# Designing a minibinder against a Paracoccaceae peptidase S1

The target was a peptidase S1 from Paracoccaceae, possibly a single domain of it: MKTLVAAAALTLCAGAAHACPDFSYSGYGISASGSQLYSASTYQVIAGGSSDLAACGFSGYGFVAVAPDFELYYSQDGAYDLTFRLNTACDSILLINDPNGNWWWDDDSNGNLDASINVGRGVDGTYDIWVGTVGAGTCDASITFETF

The starting design was a 64-residue minibinder: QPRVISRRKARRMLAKYQRMTPAQRAFNQAIAERRGRRAFGYEEGANPDLTDDELVDEILRRYA

A model of the two together, with the target as the first chain:
């Protein structure tokens, strides 16, 4: 097997070899304040996608879509901690780009191989959110946005 | 496939870029970049000579 044959998806590797999460694509938009999310909000989503995070330079692993699944337009209207948690039937991961451009990743802080992220007293702005899987493939999931 | 970015979406992207440190911009740009396309990045977002409207116009052009 030649190195050139290892690029049997040569055109794909050259053109889309690094299909990576990209917040320039739109996700499902949600506007909410800290006080509104005190009464948690839950959304259904298909976890997974074509982007292999390890191939994109992330220290975390998993597969996500290129486009964010959700975009939360958050208004910090009080002294709340902002949390995101998954409930899935599969081994899942959660990836978030916060309003300062910081990346957050988790695979199992919500127990039972489900992810949970607490961004602390979350800043105002757009959180771009990807719900992914540890292995290739997809699964039905829910994500809950809640402040405390 | 071409993506259509609304002006509202572009303003949200700009707000995020403007809050990044130079290192965060470089990291986010490297993740977002595709071969043959230069993503909106550090130089544009930090340029003090451009207005927010001009920066939004650049985002719309870059991702047209």
């Amino acid at each position: 097997m030649k190195t050139l044959v290892a690029a049997a998806a040569l055109t794909l590797c050259a053109g889309a070899a690094h299909a990576c999460p990209d917040f320039s694509y739109s996700g499902y938009g949600i506007s909410a304040s800290g006080s509104q999310l005190y009464s948690a909000s839950t959304y259904q989503v298909i976890a997974g996608g074509s982007s292999d995070l390890a191939a994109c330079g992330f220290s975390g692993y998993g597969f996500v879509a290129v486009a964010p699944d959700f975009e939360l337009y958050y208004s910090q209207d009080g002294a709340y901690d902002l949390t995101f948690r998954l409930n899935t039937a599969c081994d899942s991961i959660l990836l978030i780009n916060d309003p300062n451009g910081n990346w957050w990743w988790d695979d199992d802080s919500n127990g039972n191989l489900d992810a949970s992220i607490n961004v602390g007293r979350g800043v105002d702005g757009t959180y771009d959110i990807w719900v992914g899987t540890v292995g290739a493939g997809t699964c039905d999931a829910s994500i809950t946005f809640e402040t405390f | 496939q071409p993506r259509v970015i609304s002006r509202r979406k572009a303003r949200r992207m700009l707000a995020k870029y403007q809050r990044m440190t130079p290192a965060q911009r470089a990291f986010n740009q490297a993740i977002a970049e595709r071969r043959g396309r230069r993503a909106f990045g550090y130089e544009e977002g930090a340029n003090p000579d451009l207005t927010d409207d001009e920066l939004v116009d650049e985002i719309l052009r870059r991702y047209a």

The site on the target was mostly loop, including the stretches Ala17 to Ser26 and Pro99 to Asn100, with strands contributing Glu71, Tyr73, Asn97, Trp103 and Asp128. The binder faced it mainly with its N-terminal loop and first two helices. All structures were modelled, and every effect came from comparing predicted interfaces rather than from experiment. Each mutant was built on and judged against the baseline, the best design up to that point.

## The faces of helices 1 and 2

K16R/Y17K/R35F was predicted to diminish binding sharply, and no reliable complex emerged. In the baseline, the binder's Lys16 lay against target Phe23, Pro99 and Gly101, hydrogen-bonded to Asn97 and nearby backbone, and formed a salt bridge with Asp128. Binder Tyr17 also rested on that phenylalanine, while Arg35 had no consistent partner. Disturbing the first two was a plausible cause, though the substitutions could not be separated.

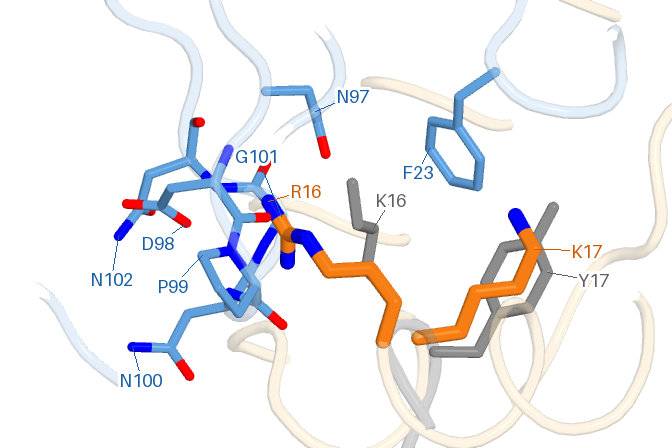
K16R and Y17K, overlaid on the baseline pose near target Phe23 and Asn97 to Asn102, with old side chains gray, new ones orange and target residues blue. Here and below, any dashes link polar atoms that lie close in one sampled model; the description keeps to bonds found in a majority of the models.

I31N/R34Y left predicted binding essentially unchanged. On helix 2, Ile31 had packed against target Phe58 and Trp103, whereas the polar asparagine touched Cys20 instead. Tyr34 lay against target His18 and Ala19 and hydrogen-bonded to their backbone, where arginine had made only glancing contact. A gain at one position may have offset a loss at the other.

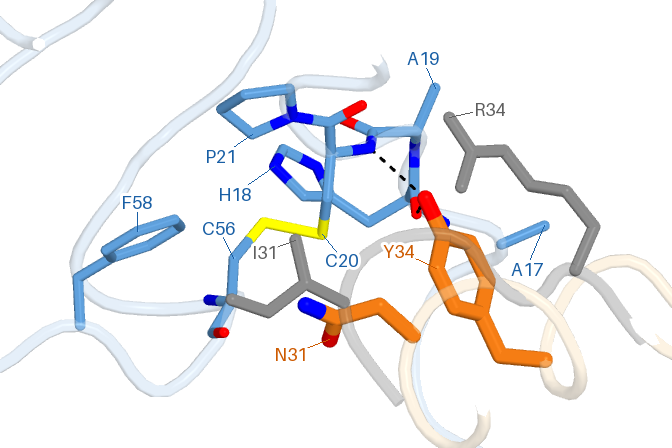
R34Y and I31N beside target His18, Ala19, Cys20 and Phe58.

K16Y alone caused a steep fall in predicted binding and left no dependable pose. Lysine offers a slender chain tipped with a positive hydrogen-bond donor, a good match for backbone carbonyls and the target's Asp128. A bulky, neutral tyrosine presumably could neither fit the same space nor pair with that charge.

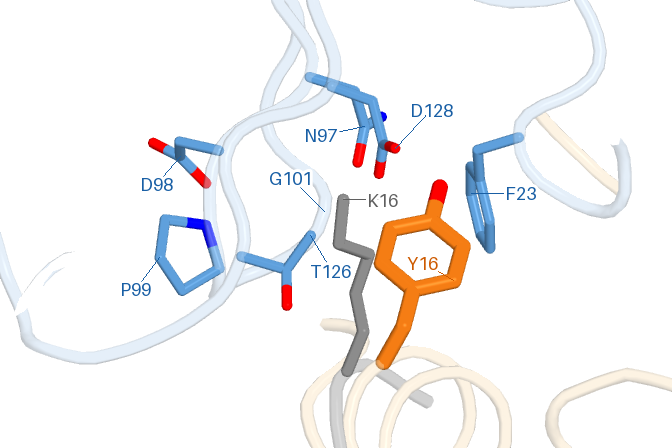
K16Y, overlaid on the baseline pose among target Phe23, Asn97, Thr126 and Asp128.

R3K/R12E/A32P was also predicted to diminish binding greatly, with no credible docking. Binder Arg3 had formed a salt bridge with target Asp22, and Arg12 had leaned on target Tyr73. Glutamate brought negative charge toward an acidic surface, and proline, although replacing an alanine with no regular contact, could have kinked helix 2.

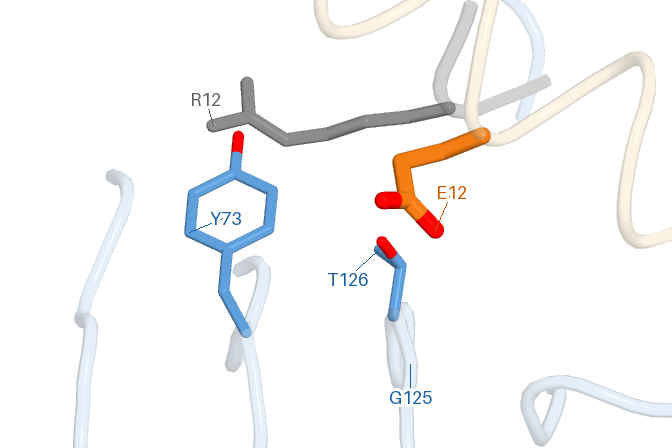
R12E near target Tyr73, Gly125 and Thr126.

With M13L/Q24R, predicted binding dropped heavily and the binder's placement became uncertain. Its Met13 had lain across target Phe23 and Ser24, and its Gln24 had hydrogen-bonded to target Asn102. Branched leucine or long, charged arginine may have fitted poorly, but neither was tested alone.

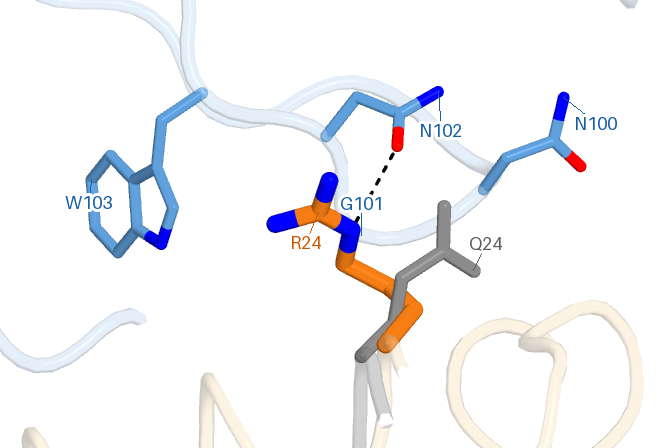
Q24R beside target Asn100, Gly101, Asn102 and Trp103.

R35A was predicted to boost binding and became the baseline. Arginine had found no lasting partner, but alanine, a small residue that favors helices, settled against target Cys20. Removing bulk probably let the end of helix 2 sit closer: binder Arg34 now engaged target His18 and Cys56, and binder Arg37 added packing on target Asp22.

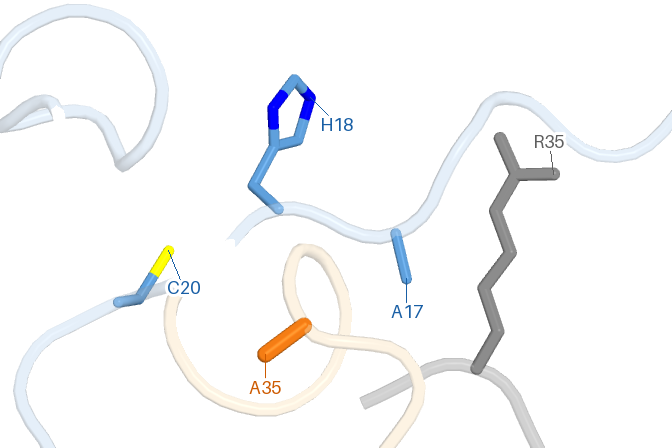
R35A near target Ala17, His18 and Cys20, with the old binder overlaid on the new pose.

## Contacts around the target's N-terminal loop and Asp128

K9A/R34A brought a large predicted loss of binding. On helix 1, Lys9 had formed a salt bridge with target Glu71 and hydrogen-bonded to the backbone of Phe23 and Tyr25, none of which alanine could do. Binder Ala34 kept the backbone-to-backbone bond with target His18 but lost arginine's hold on Cys56.

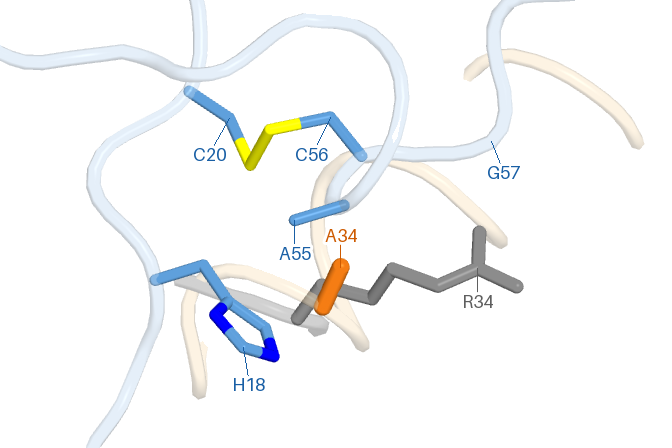
R34A beside target His18, Cys20 and Cys56.

R3D/K9G/R12A was predicted to diminish binding severely. Binder Asp3 still touched target Tyr25, but lost the hydrogen bonds and put a like charge near Asp22. Gly9 made no stable contact, and Ala12 touched target Thr126 instead of Tyr73. Stripping positive charge from this face probably cost much of its complementarity to the acidic target.

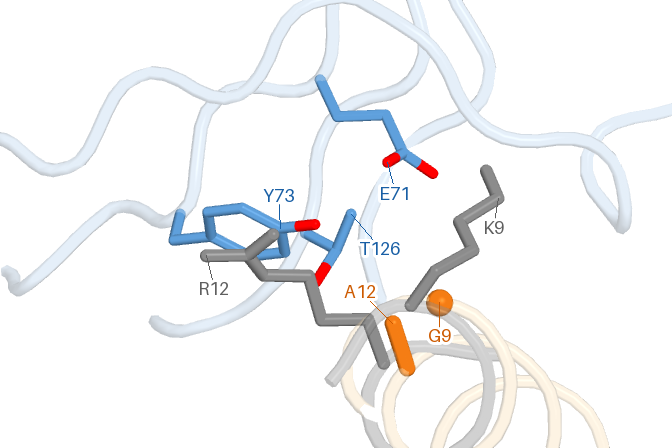
K9G and R12A near target Glu71, Tyr73 and Thr126, with the old binder overlaid on the new pose.

Predicted binding fell with K16R/I31L/R34G, though less drastically. Binder Arg16 preserved the salt bridge to target Asp128, but lost packing on Asn97 and Pro99 and the bond to the Asn97 backbone. Leu31 retained the hydrophobic contacts, while Gly34 only skimmed the target. Since losing the Arg34 side chain came with a smaller penalty here, K9A seemed the likelier main cause of the K9A/R34A result.

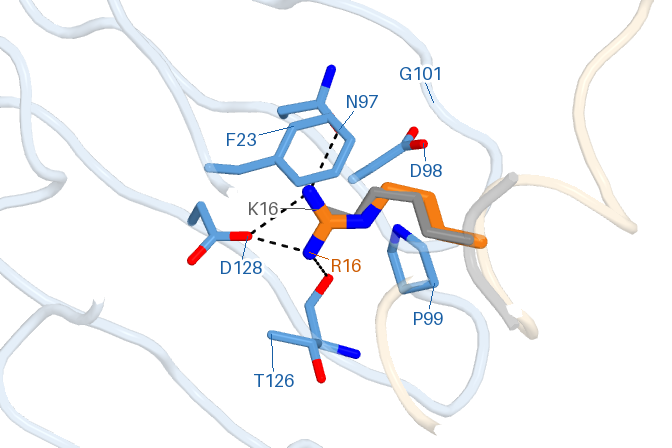
K16R among target Phe23, Asn97, Pro99 and Asp128.

Q1M/N28V/R34L was predicted to diminish binding markedly, leaving no trustworthy pose. Binder Gln1 had touched target Tyr25, Asn28 had hydrogen-bonded to Trp103, and Arg34 had bonded to the Cys56 backbone. The nonpolar replacements could make no side-chain hydrogen bonds, and valine also suits helices poorly; either might have contributed.

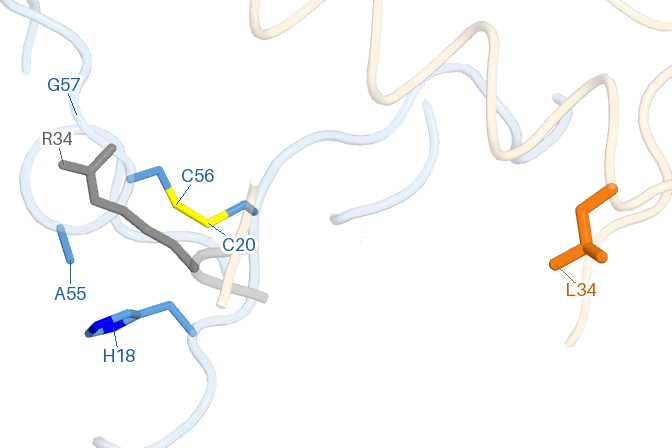
R34L, overlaid on the baseline pose near target His18, Cys20 and Cys56.

R19L/A35R lowered predicted binding substantially. Binder Leu19 still touched target Asn100, but gave up arginine's packing on Pro99 and its bond to the Asp124 backbone. Binder Arg35 lost alanine's contact with target Cys20 and formed a salt bridge with Asp22, while binder Arg37 lost its own. The new ion pair therefore merely replaced an existing one.

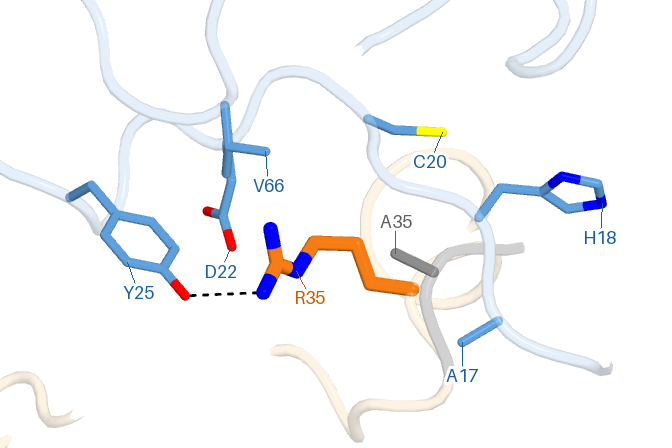
A35R near target Cys20, Asp22 and Tyr25.

## The Asn100 to Trp103 stretch and its surroundings

I5V/Q24N/Y42A was predicted to boost binding, and all three substitutions were carried forward. Binder Asn24, shorter than glutamine, kept the hydrogen bond to target Asn102, packed against it and also bonded to the Asn100 backbone. Binder position 5 only brushed target Ser24 either way, and position 42 had no steady contact. The contacts pointed to Q24N, but no mutant isolated it.

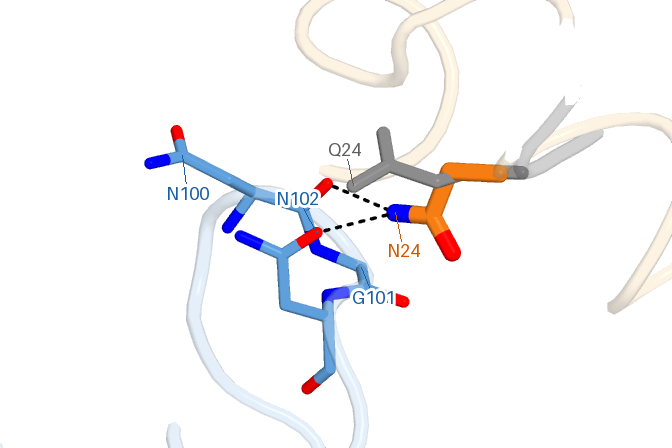
Q24N beside target Asn100, Gly101 and Asn102.

For R3L/R12K/A15I, the prediction was much weaker binding. Binder Leu3 still packed on target Ser24 and Tyr25, but lacked the Asp22 salt bridge and the Ser24 hydrogen bond. Lys12 kept the contact with target Tyr73, and position 15 had hardly touched the target to begin with. The clearest loss was thus at position 3, suggesting that packing there was not enough.

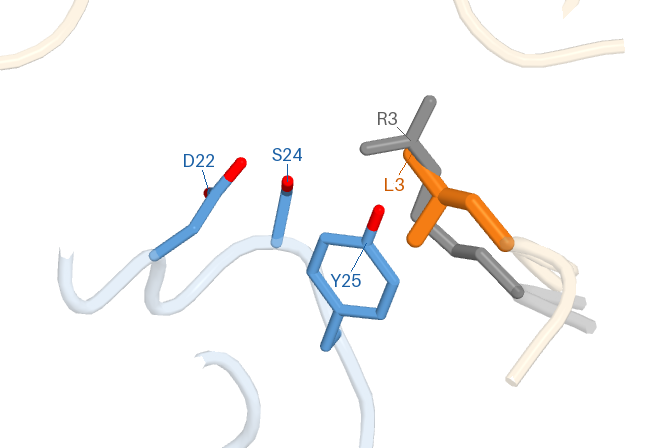
R3L beside target Asp22, Ser24 and Tyr25.

R3S/R19L/M20E was predicted to diminish binding greatly, and the complex could not be placed with confidence. The mutant removed both Arg3 and Arg19 from the binder's polar network. It also put a carboxylate where Met20, in the loop after helix 1, had covered target Phe23 and Gly101, probably a poor setting for a charge.

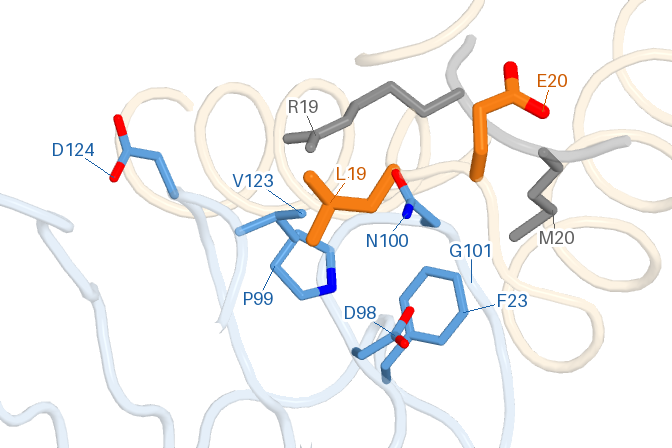
R19L and M20E, overlaid on the baseline pose near target Phe23, Pro99, Asn100 and Asp124.

F27Q/A46P raised predicted binding and became the baseline. Binder Phe27 had packed on target Gly57, Phe58 and Trp103, whereas glutamine touched only Trp103. Binder Arg34 gained a bond to the target's Ala55 backbone, but Asn24 lost its bond to Asn100. Pro46 made no regular contact and may have stiffened its loop. The contacts did not clearly explain the gain.

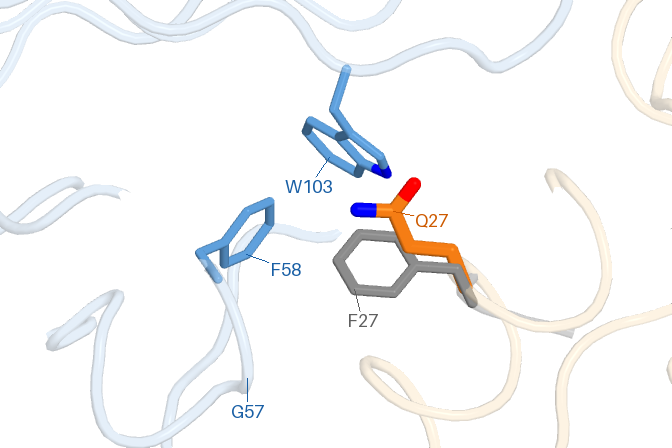
F27Q beside target Gly57, Phe58 and Trp103.

K16R/M20K/R34K produced a major drop in predicted binding, with no convincing pose. The binder's Lys16 and Arg34 swaps preserved charge but changed the shape of groups that had bonded to target backbone. Lys20 also placed a charge where methionine had met target Phe23. Any of these could have been responsible.

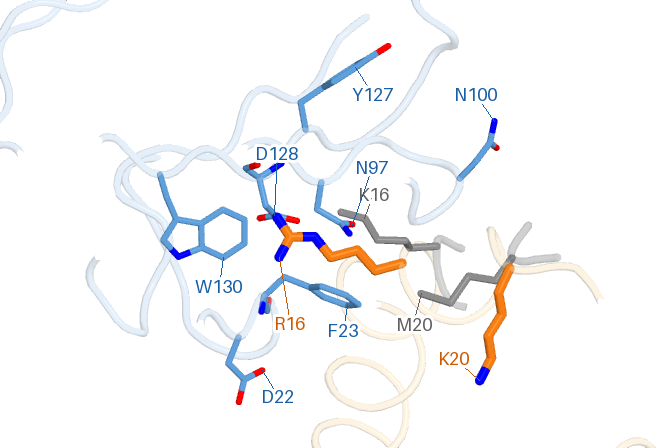
K16R and M20K, overlaid on the baseline pose near target Phe23, Asn97 and Asp128.

## The end of helix 2 and the following loop

I31Q was predicted to diminish binding. Glutamine still lay against target Phe58 and Trp103 and even hydrogen-bonded to the latter, while binder Arg34 lost its bond to the target's Ala55 backbone. This aromatic patch apparently preferred a hydrocarbon partner, with the new bond failing to repay the cost of shielding an amide from water. That fitted the idea that R34Y had masked a cost of I31N.

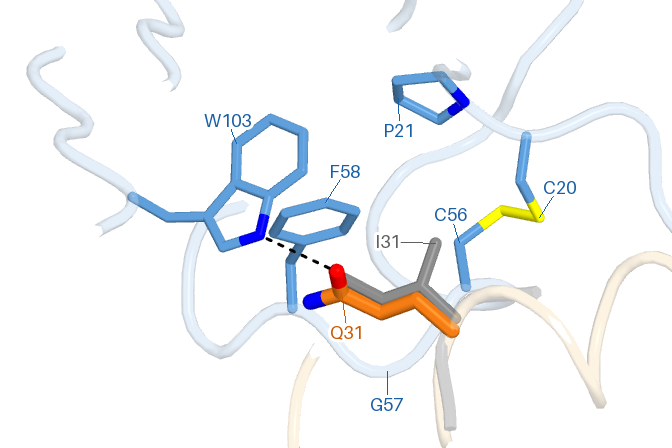
I31Q beside target Cys20, Phe58 and Trp103.

R37Y made no appreciable difference to predicted binding and was not kept. The binder's tyrosine hydrogen-bonded to target Asp22 in place of arginine's salt bridge and packing. A neutral donor seemed sufficient at this loop position.

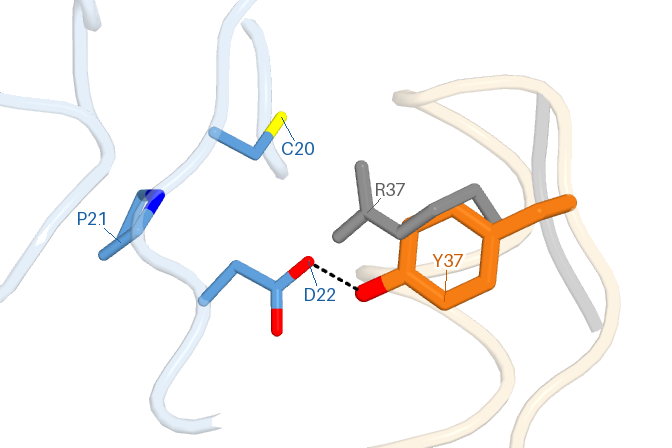
R37Y near target Cys20, Pro21 and Asp22.

A15R/N24Q/A35R was predicted to diminish binding. Binder Arg15 only grazed target Pro99, and Gln24 kept the bond to Asn102, although binder Asn28 lost its bond to the Gly101 backbone. Arg35 again left target Cys20 and took over Asp22 from binder Arg37, also bonding to the target's Pro21 backbone. The result agreed with the earlier preference for alanine at position 35, though the accompanying substitutions may have contributed.

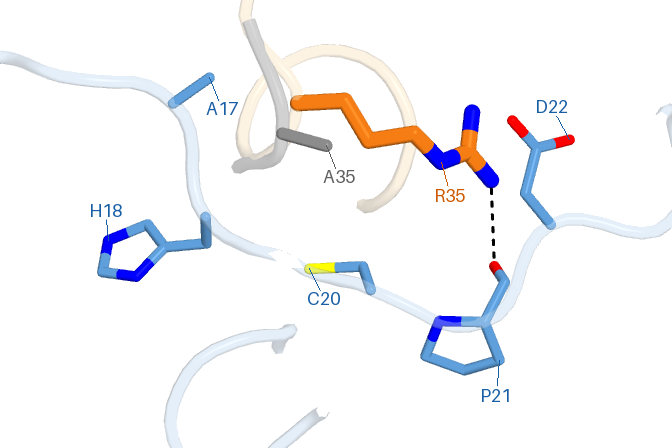
A35R near target Cys20, Pro21 and Asp22.

## The complete interface

The best design was the baseline reached with F27Q/A46P, which carried I5V/Q24N/F27Q/R35A/Y42A/A46P relative to the start. It had a confidently modelled interface and was predicted to bind far better than the starting design.

Its sequence was: QPRVVSRRKARRMLAKYQRMTPANRAQNQAIAERAGRRAFGAEEGPNPDLTDDELVDEILRRYA

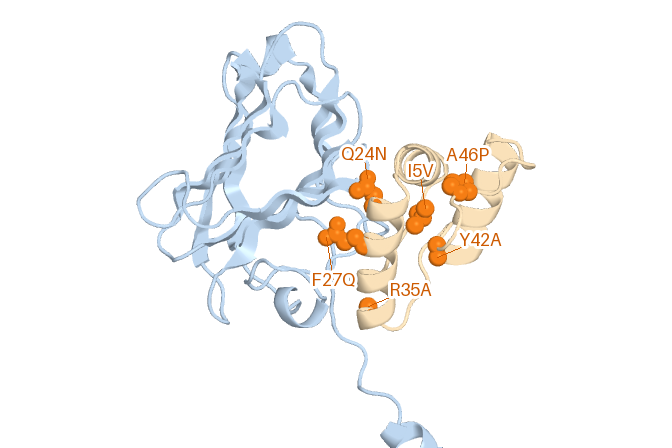
The final complex, with the target pale blue, the binder pale orange and side chains that differ from the start shown as orange spheres.

The predictions favored a positively charged N-terminal loop and first helix, with side chains shaped to meet both the target's carboxylates and its backbone. Binder Lys16 reached target Asp128 and the pocket around Asn97, and every mutant that replaced it fared worse, even with arginine. Binder Lys9 paired with target Glu71, Arg3 with Asp22, and Arg19 with the Asp124 backbone, although these were only ever changed alongside other positions. The same caution applied to the binder's uncharged Met13, Tyr17 and Met20 around target Phe23 and Ser24.

Along helix 2, the predictions favored hydrophobic Ile31 against target Phe58 and Trp103, and small Ala35 against Cys20. Amides at binder positions 24, 27 and 28 met the target's Gly101 to Trp103 stretch, and Arg34 bonded to target backbone. Binder position 37 accepted either arginine or tyrosine facing target Asp22.

The changes to avoid, on these predictions, were removing or reversing the binder's positive charges at positions 3, 9, 16 and 19, putting a charge at 20, making 31 polar, and returning arginine to 35. An extra hydrogen bond or salt bridge was no guarantee of better predicted binding when it displaced a good fit.